# A nanobody interface on an Hpt domain

## The starting design and its site

The starting design is a 121-residue nanobody (VHH) modelled against a largely helical surface of an Hpt domain protein from Planctomycetota. All structures and changes in binding described here come from computation, not from experiment.

Target sequence: MTSTTTTNSSIIDYDELIDRMMGSAAMASRMLKRFVETARVDCDDLESTVRLGDKSTLSSLAHRHKGTARTMAMPRVAEVAAELERRAHSDSTSELLGLVDELRQLHGEVSRIEEIGLSNLPCNQGREE

Starting nanobody sequence: EVQLVESGGGLVQPGGSLRLSCAASGSILRDSNNAWYRQAPGKGRELVAGIAPEGAIRYADSVKGRFTISRDNAKNTLYLQMNSLRPEDTAVYYCAFLKVDVEEGILSYYWGQGTLVTVSS

In silico complex, binder last:
């Protein structure tokens, strides 16, 4: 039972991210690079914690990841992290690993955007440096 | 505890100049993203000018060539020199600082109380 949504596919709200960086596209790009560099380790930690069955640590790590994603204007990443936090104590290992896999897929999309560069995306060309 | 205090606002004729100052407590100025914002009555708050921690400067298109942002780290003070003022520059001007803790995902915003600039005949 899934629905396809084609209008809300942007994983980073670029205008919101720039606004949060007080108009600095350069700072937004630096922060995106830092986020990508830590995202793999964060997902590895989440997965390991799920497999260990440590529900309290899982909830805490998911909470932190949700906050970081919101800071970076990544609502889809934040939504999955929020689900992981909410379901940490109730769901099976298999279900929780599914959520971590969703996070990894989203972070793959974020990493591709970082490699392209925020200023090089069609909707962002012509923005100030 | 960071406190930001703006000064230098007032009434000025079109074409005139004002210099706004923002005194910050502590040593936060050097390590943060510093900015001036303004808010005209009935409108949203908009970025006027900013300085990144490494020194990169950005201006809103509407003020380029007329306004100059600067900072004096020894005095822990941010400045906005406003030249060739126009009636549409009338607004409350706020200084703002942003500190980012990337590891914790925390943004800390610090805002001054605002200083009114009125440009009118």
């Amino acid at each position: 039972m899934t629905s396809t949504t084609t209008t809300n596919s942007s994983i980073i709200d670029y205008d919101e991210l720039i606004d949060r960086m007080m108009g600095s596209a350069a700072m937004a790009s630096r922060m995106l690079k830092r986020f990508v560099e830590t995202a793999r380790v964060d997902c590895d930690d989440l997965e390991s914690t799920v497999r260990l069955g440590d529900k309290s640590t899982l909830s805490s790590l998911a909470h932190r990841h949700k906050g970081t994603a919101r800071t970076m204007a990544m609502p889809r990443v934040a939504e999955v992290a929020a689900e992981l936090e909410r379901r940490a104590h109730s769901d099976s290992t298999s279900e929780l690993l599914g959520l971590v896999d969703e996070l990894r897929q989203l972070h793959g999309e974020v990493s591709r955007i970082e490699e392209i560069g925020l200023s090089n995306l069609p909707c962002n060309q012509g923005r100030e440096e | 505890e960071v406190q930001l205090v703006e000064s230098g606002g007032g009434l000025v004729q079109p074409g005139g100049s004002l210099r706004l100052s923002c005194a910050a407590s502590g040593s936060i100025l050097r390590d943060s993203n510093n900015a001036w914002y303004r808010q005209a009555p009935g409108k949203g708050r908009e970025l006027v000018a900013g300085i990144a921690p490494e020194g990169a400067i950005r201006y809103a298109d509407s003020v380029k060539g007329r306004f100059t942002i600067s900072r004096d780290n020894a005095k822990n003070t941010l400045y906005l020199q406003m030249n060739s003022l126009r009636p549409e520059d009338t607004a409350v001007y706020y200084c703002a600082f942003l500190k980012v803790d990337v590891e914790e995902g925390i943004l800390s915003y610090y805002w001054g109380q605002g200083t009114l600039v009125t440009v009118s005949s």

Residues are numbered sequentially along each chain, not by an antibody scheme. The nanobody gathers A35, Y37, A96, L98 and Y109 around M22, which lies in a short loop of the target. Binder L98 also touches target M21, while binder N33 and Y109 form hydrogen bonds to the backbone of target M21 and R20, respectively.

CDR3 extends over the neighbouring helices, where its V100 and V102 meet target M31, and its G105 and L107 reach target T71. Salt bridges join binder E54, R58 and E104 to target R30, E128 and R64, respectively. Each mutant is compared with the parent sequence, meaning the best design at that point.

## CDR3 and the target methionines

The mutant combining A96F, L98M and L107P ranks far worse than the parent sequence. In the parent, these CDR3 residues cover adjoining parts of the target: A96 touches M22, L98 lies against M21 and M22, and L107 rests on R20 and T71. The mutant cannot be placed reliably, so its contacts are unknown. Phenylalanine may crowd target M22, or proline may distort CDR3, but the effects cannot be separated. The mutations are discarded.

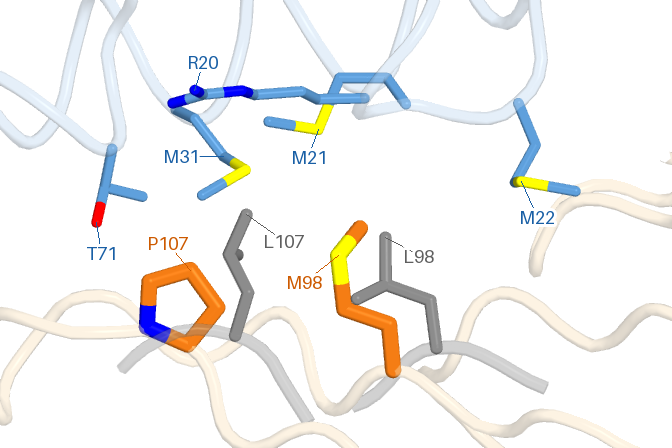
Binder mutations L98M and L107P near target R20, M21, M22, M31 and T71, with old side chains in gray, new ones in orange and target residues in blue. Only one of the repeated predictions is pictured each time, with dashes for its possible hydrogen bonds; the text goes by what most predictions agree on, which may be fewer bonds.

V100P leaves the ranking essentially unchanged. The CDR3 valine touches target M31, whereas the proline touches target M27, and binder L107 loses its contact with target R20. Trading one methionine for another appears to be an even exchange for a small nonpolar residue here. The parent sequence keeps its valine.

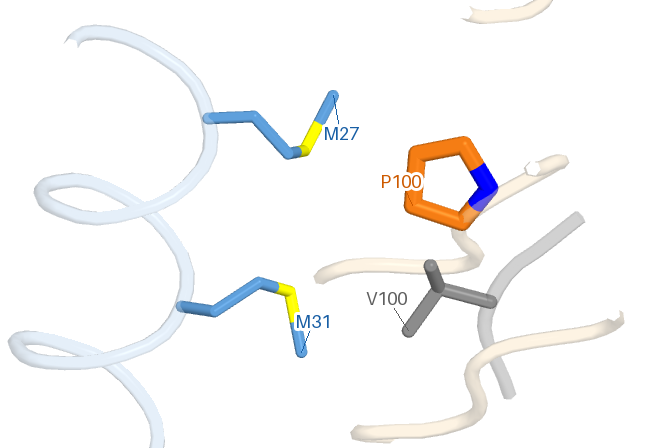
Binder mutation V100P beside target M27 and M31.

Together, L98M, V100I and G105K also rank about level with the parent sequence. Binder M98 retains the contacts with target M21 and M22, and I100 reaches target M27 as well as M31. Where G105 offered a backbone hydrogen bond to target T71, the lysine lies along target R34, F35 and T68, hydrogen-bonds to T38 and forms a salt bridge with D42.

The nanobody also shifts on the target. Hydrogen bonds appear from binder Y37 to the backbone of target D19 and from the backbone of binder E103 to target R34, and binder L107 exchanges target R20 for M21. Binder N33 loses its bond to target M21, and binder A96 parts from target M22. The gains and losses plausibly cancel, and the mutant is not carried forward.

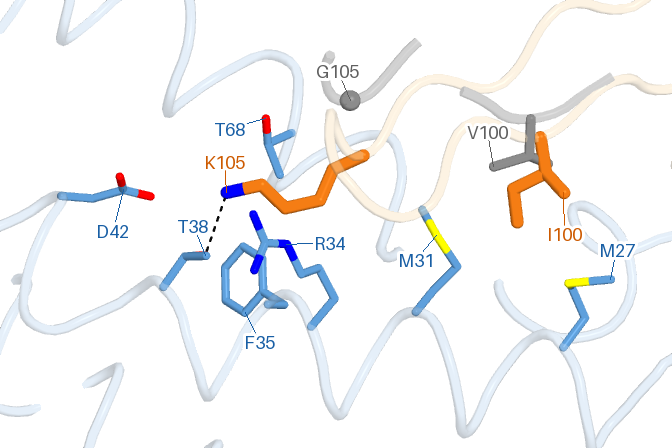
Binder mutations G105K and V100I with target M27, M31, R34, F35, T38, D42 and T68, the old binder superimposed on the new pose.

A far worse ranking follows from E54H, Y59S and L98E. In the parent's CDR2, E54 pairs with target R30 and Y59 has no consistent target contact. The mutant has no dependable binding geometry. Placing a carboxylate at binder position 98, against target M21 and M22, is a likely penalty, although losing the salt bridge could also contribute. The parent sequence stands.

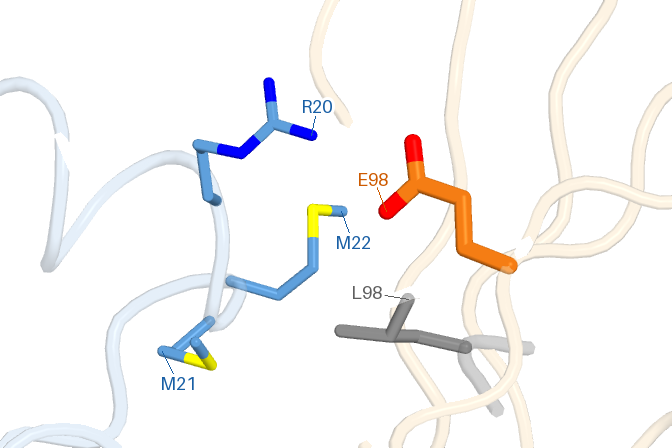
Binder mutation L98E near target R20, M21 and M22.

On its own, L98I ranks worse and is not kept. The leucine sits against target M21 and M22, but with isoleucine the complex is no longer modelled with confidence. The two residues have the same size and similar hydrophobicity, which points to shape as the cause. Isoleucine branches next to the backbone, unlike leucine or the methionine accommodated in the earlier level-ranking mutant.

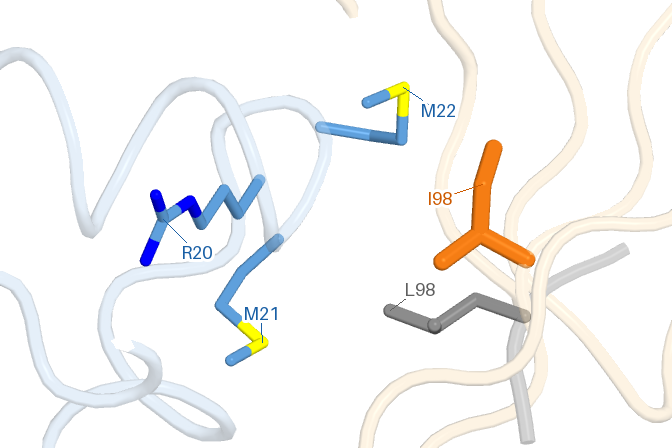
Binder mutation L98I alongside target R20, M21 and M22.

## CDR1 and the target loop

The combination of N33F, L107F and Y109D ranks far worse. It replaces the binder side chains that hydrogen-bond to the backbone of target M21 and R20, removes the tyrosine ring from target M22, and enlarges the residue beside target R20 and T71. No trustworthy arrangement emerges for the mutant. An aspartate next to the target's M22 may be unfavorable, but no single mutation can be blamed, and all are dropped.

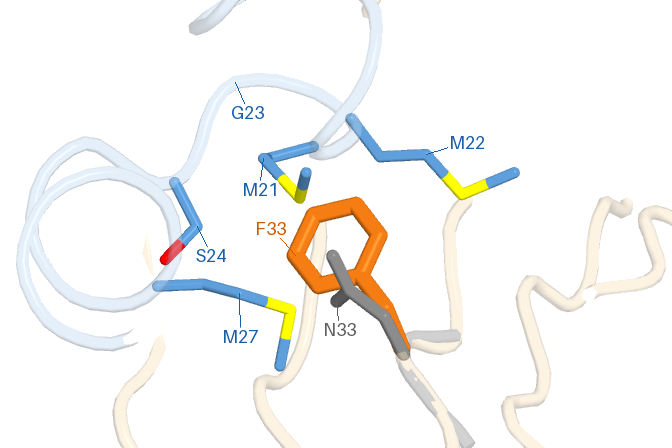
Binder mutation N33F with target M21, M22, G23, S24 and M27, the mutant superimposed on the parent's pose.

N33L ranks better and becomes the parent sequence. The CDR1 asparagine touched target M27 and hydrogen-bonded to the backbone of target M21. Leucine gives up that bond and nestles against both M22 and M27 of the target. Elsewhere, binder L107 gains contact with target M21, while binder A96 draws back from target M22. Between these methionines, nonpolar contact appears to be worth more than the hydrogen bond, perhaps because a polar amide is costly to remove from water.

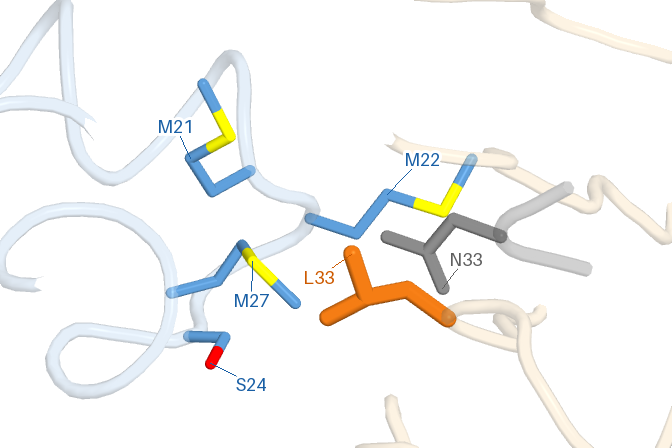
Binder mutation N33L among target M21, M22, S24 and M27.

## The CDR3 tip, its base and neighbouring CDR2

Against the new parent sequence, E103P ranks far worse and is set aside. This glutamate at the CDR3 tip only grazes target R34, yet the mutant cannot be positioned with any certainty. So slight a contact does not explain the result. Proline restricts the backbone and removes a charge, and either change could matter.

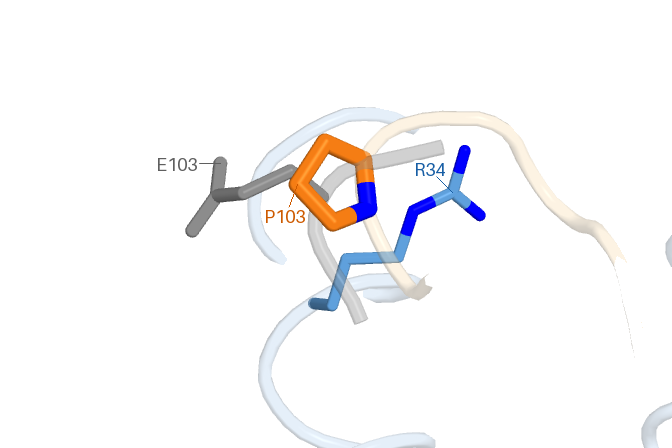
Binder mutation E103P near target R34, the mutant overlaid on the parent's pose.

L98Y likewise ranks far worse. The leucine's contacts with target M21 and M22 give way to an unresolved interface. Taken with L98I, this suggests a closely fitted space that suits neither a branch near the backbone nor a large, rigid ring. Leucine stays.

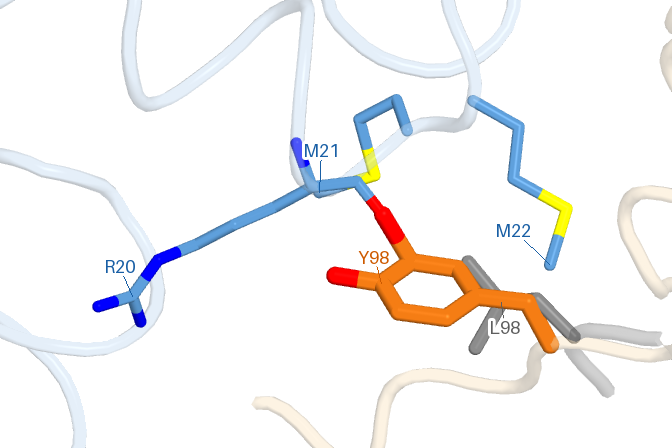
Binder mutation L98Y next to target R20, M21 and M22.

With V102K, the design ranks far worse than its parent. The CDR3 valine lies against target M31 and R34, and the lysine mutant yields no reliable complex. A positive charge is probably ill suited to a spot beside the target's R30 and R34, and the mutation also removes a compact nonpolar partner for target M31. It is not retained.

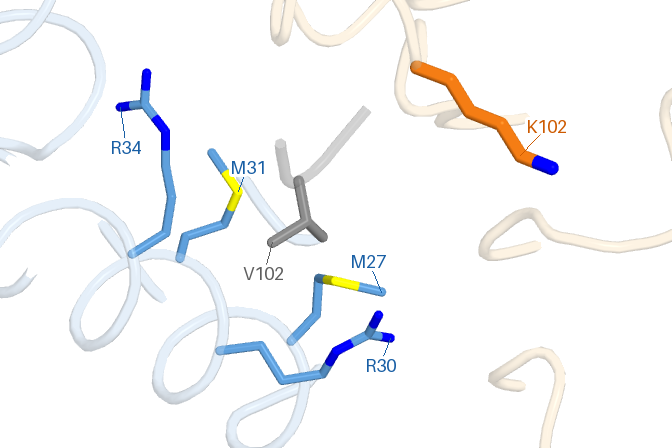
Binder mutation V102K with target M27, R30, M31 and R34, the mutant overlaid on the parent's pose.

The mutant carrying A56K, A96L and L98Y ranks far worse and is also rejected. In the parent, A56 of CDR2 makes no lasting target contact, A96 only brushes target M22, and L98 covers target M21 and M22. The mutant's placement is uncertain. Because L98Y alone causes a large decline, this result says little about the other two mutations.

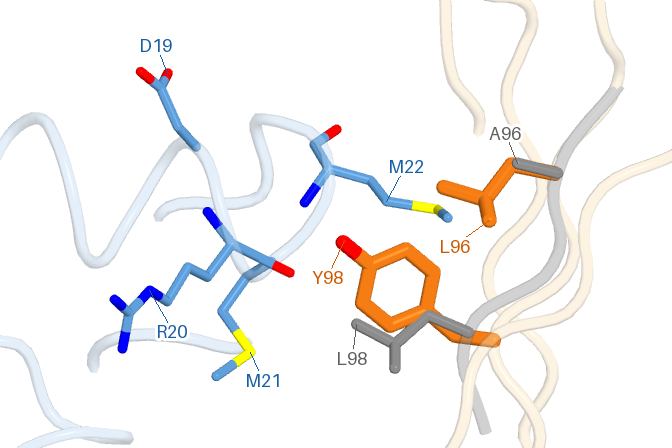
Binder mutations L98Y and A96L with target D19, R20, M21 and M22, the mutant aligned to the parent's pose.

E103L ranks far worse, so the glutamate remains. Its marginal contact with target R34 again fails to account for the loss of a well-defined complex. Leucine lacks proline's backbone restriction, so rigidity cannot explain both mutants at this position. Both remove a negative charge, which may complement the target's nearby arginines or help keep the CDR3 tip solvated.

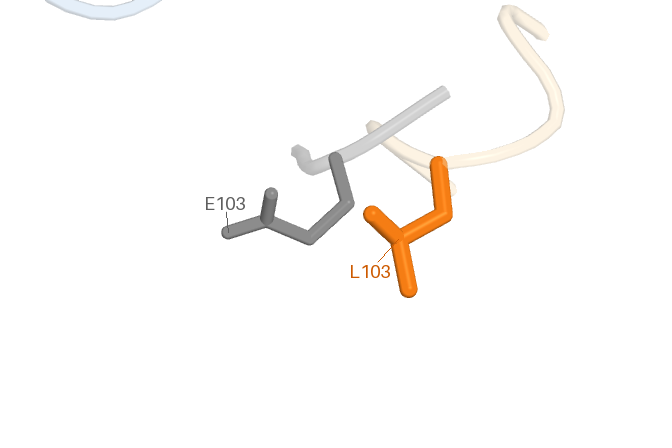
Binder mutation E103L, aligned to the parent's pose, with no target residue near enough to be drawn.

In CDR2, A56H gives a far worse ranking. The alanine has no persistent partner on the target, and the histidine mutant settles into no convincing position, so the contacts leave this outcome unexplained. The parent sequence keeps A56.

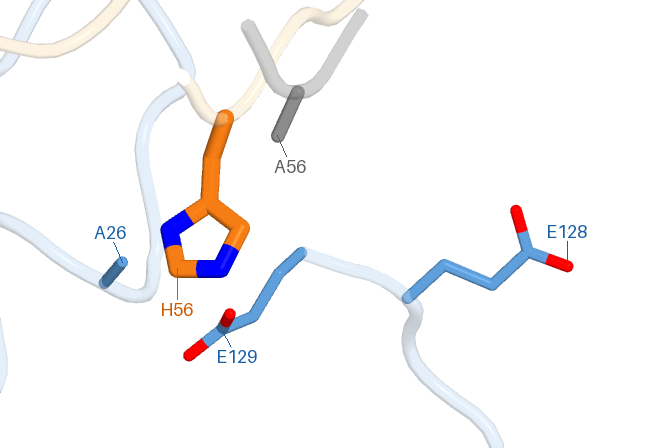
Binder mutation A56H with target A26, E128 and E129.

## CDR3 and the target helices

G105L ranks far better and is adopted into the parent sequence alongside N33L. By this stage the glycine makes only glancing contact with target M31. Leucine reaches target M31, R34, F35 and T68, spanning helical segments that are distant in sequence. Binder V102 also gains contact with target R30, while binder P53 loses target M27.

The gain probably comes from covering a largely nonpolar patch that glycine leaves open. Lysine reached much of this patch earlier without a net benefit, which may reflect its charge or the mutations that accompanied it.

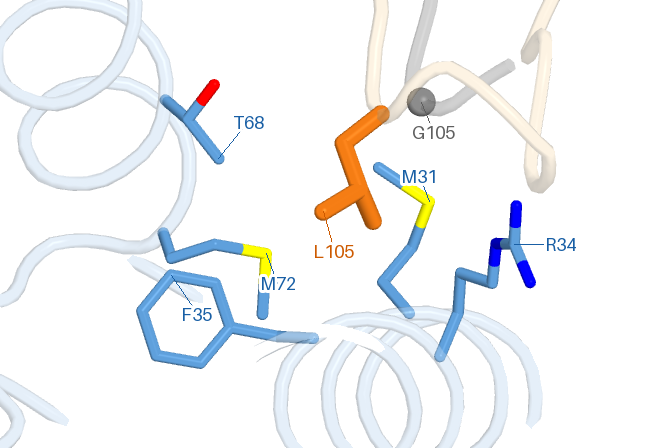
Binder mutation G105L among target M31, R34, F35, T68 and M72.

Adding R58N, V102I and L105F produces a mutant that ranks better again, and all three are kept. In CDR2, N58 touches target G23 as the parent's arginine does. Binder I102 preserves the valine's contacts with target R30, M31 and R34. Binder F105 stays against target R34, F35 and T68, but exchanges target M31 for M72. Binder P53 regains target M27, and the backbone of binder E103 loses a hydrogen bond to target R34. The larger nonpolar side chains may fill this surface more completely, although the benefit cannot be assigned to any one mutation.

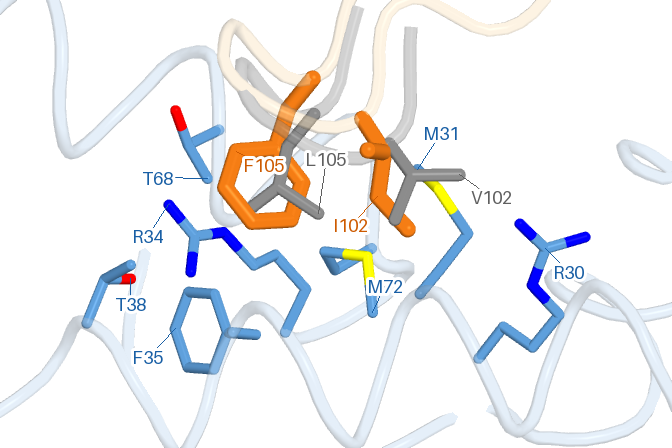
Binder mutations L105F and V102I with target R30, M31, R34, F35, T38, T68 and M72.

## The interface as a whole

The best design overall carries N33L, R58N, V102I and G105F relative to the start. It ranks far better than the starting design, and its interface is predicted with confidence.

Final nanobody sequence: EVQLVESGGGLVQPGGSLRLSCAASGSILRDSLNAWYRQAPGKGRELVAGIAPEGAINYADSVKGRFTISRDNAKNTLYLQMNSLRPEDTAVYYCAFLKVDIEEFILSYYWGQGTLVTVSS

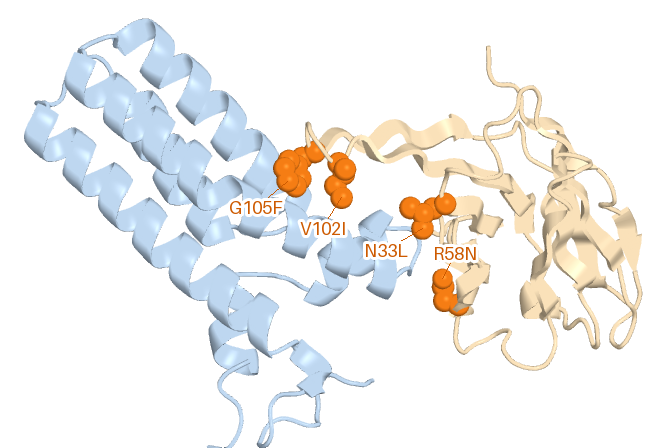
The final complex, with the target in pale blue, the binder in pale orange and side chains that differ from the start as orange spheres.

The predictions favor a binder that covers this target's methionine-rich surface with well-fitted nonpolar side chains. Around target M21, M22 and M27, that means leucine at binder positions 33 and 98, supported by A35, Y37, L47, P53 and L107. Binder Y109 adds both a ring against target M22 and a hydrogen bond to the backbone of target R20.

Along the helices, the models favor a small nonpolar residue at binder position 100, valine or isoleucine at 102, and leucine or phenylalanine at 105, facing target R34, F35 and T68. They also favor keeping binder E103, which forms a salt bridge with target R34 in the final design.

Predicted binding suffers with isoleucine or tyrosine at binder position 98, lysine at 102, proline or leucine at 103, and histidine at 56. Positions 103 and 56 show that a residue with little visible contact is not necessarily free to change. The clearest predicted gains come from placing hydrophobic side chains where a polar residue or a glycine faces nonpolar target surface.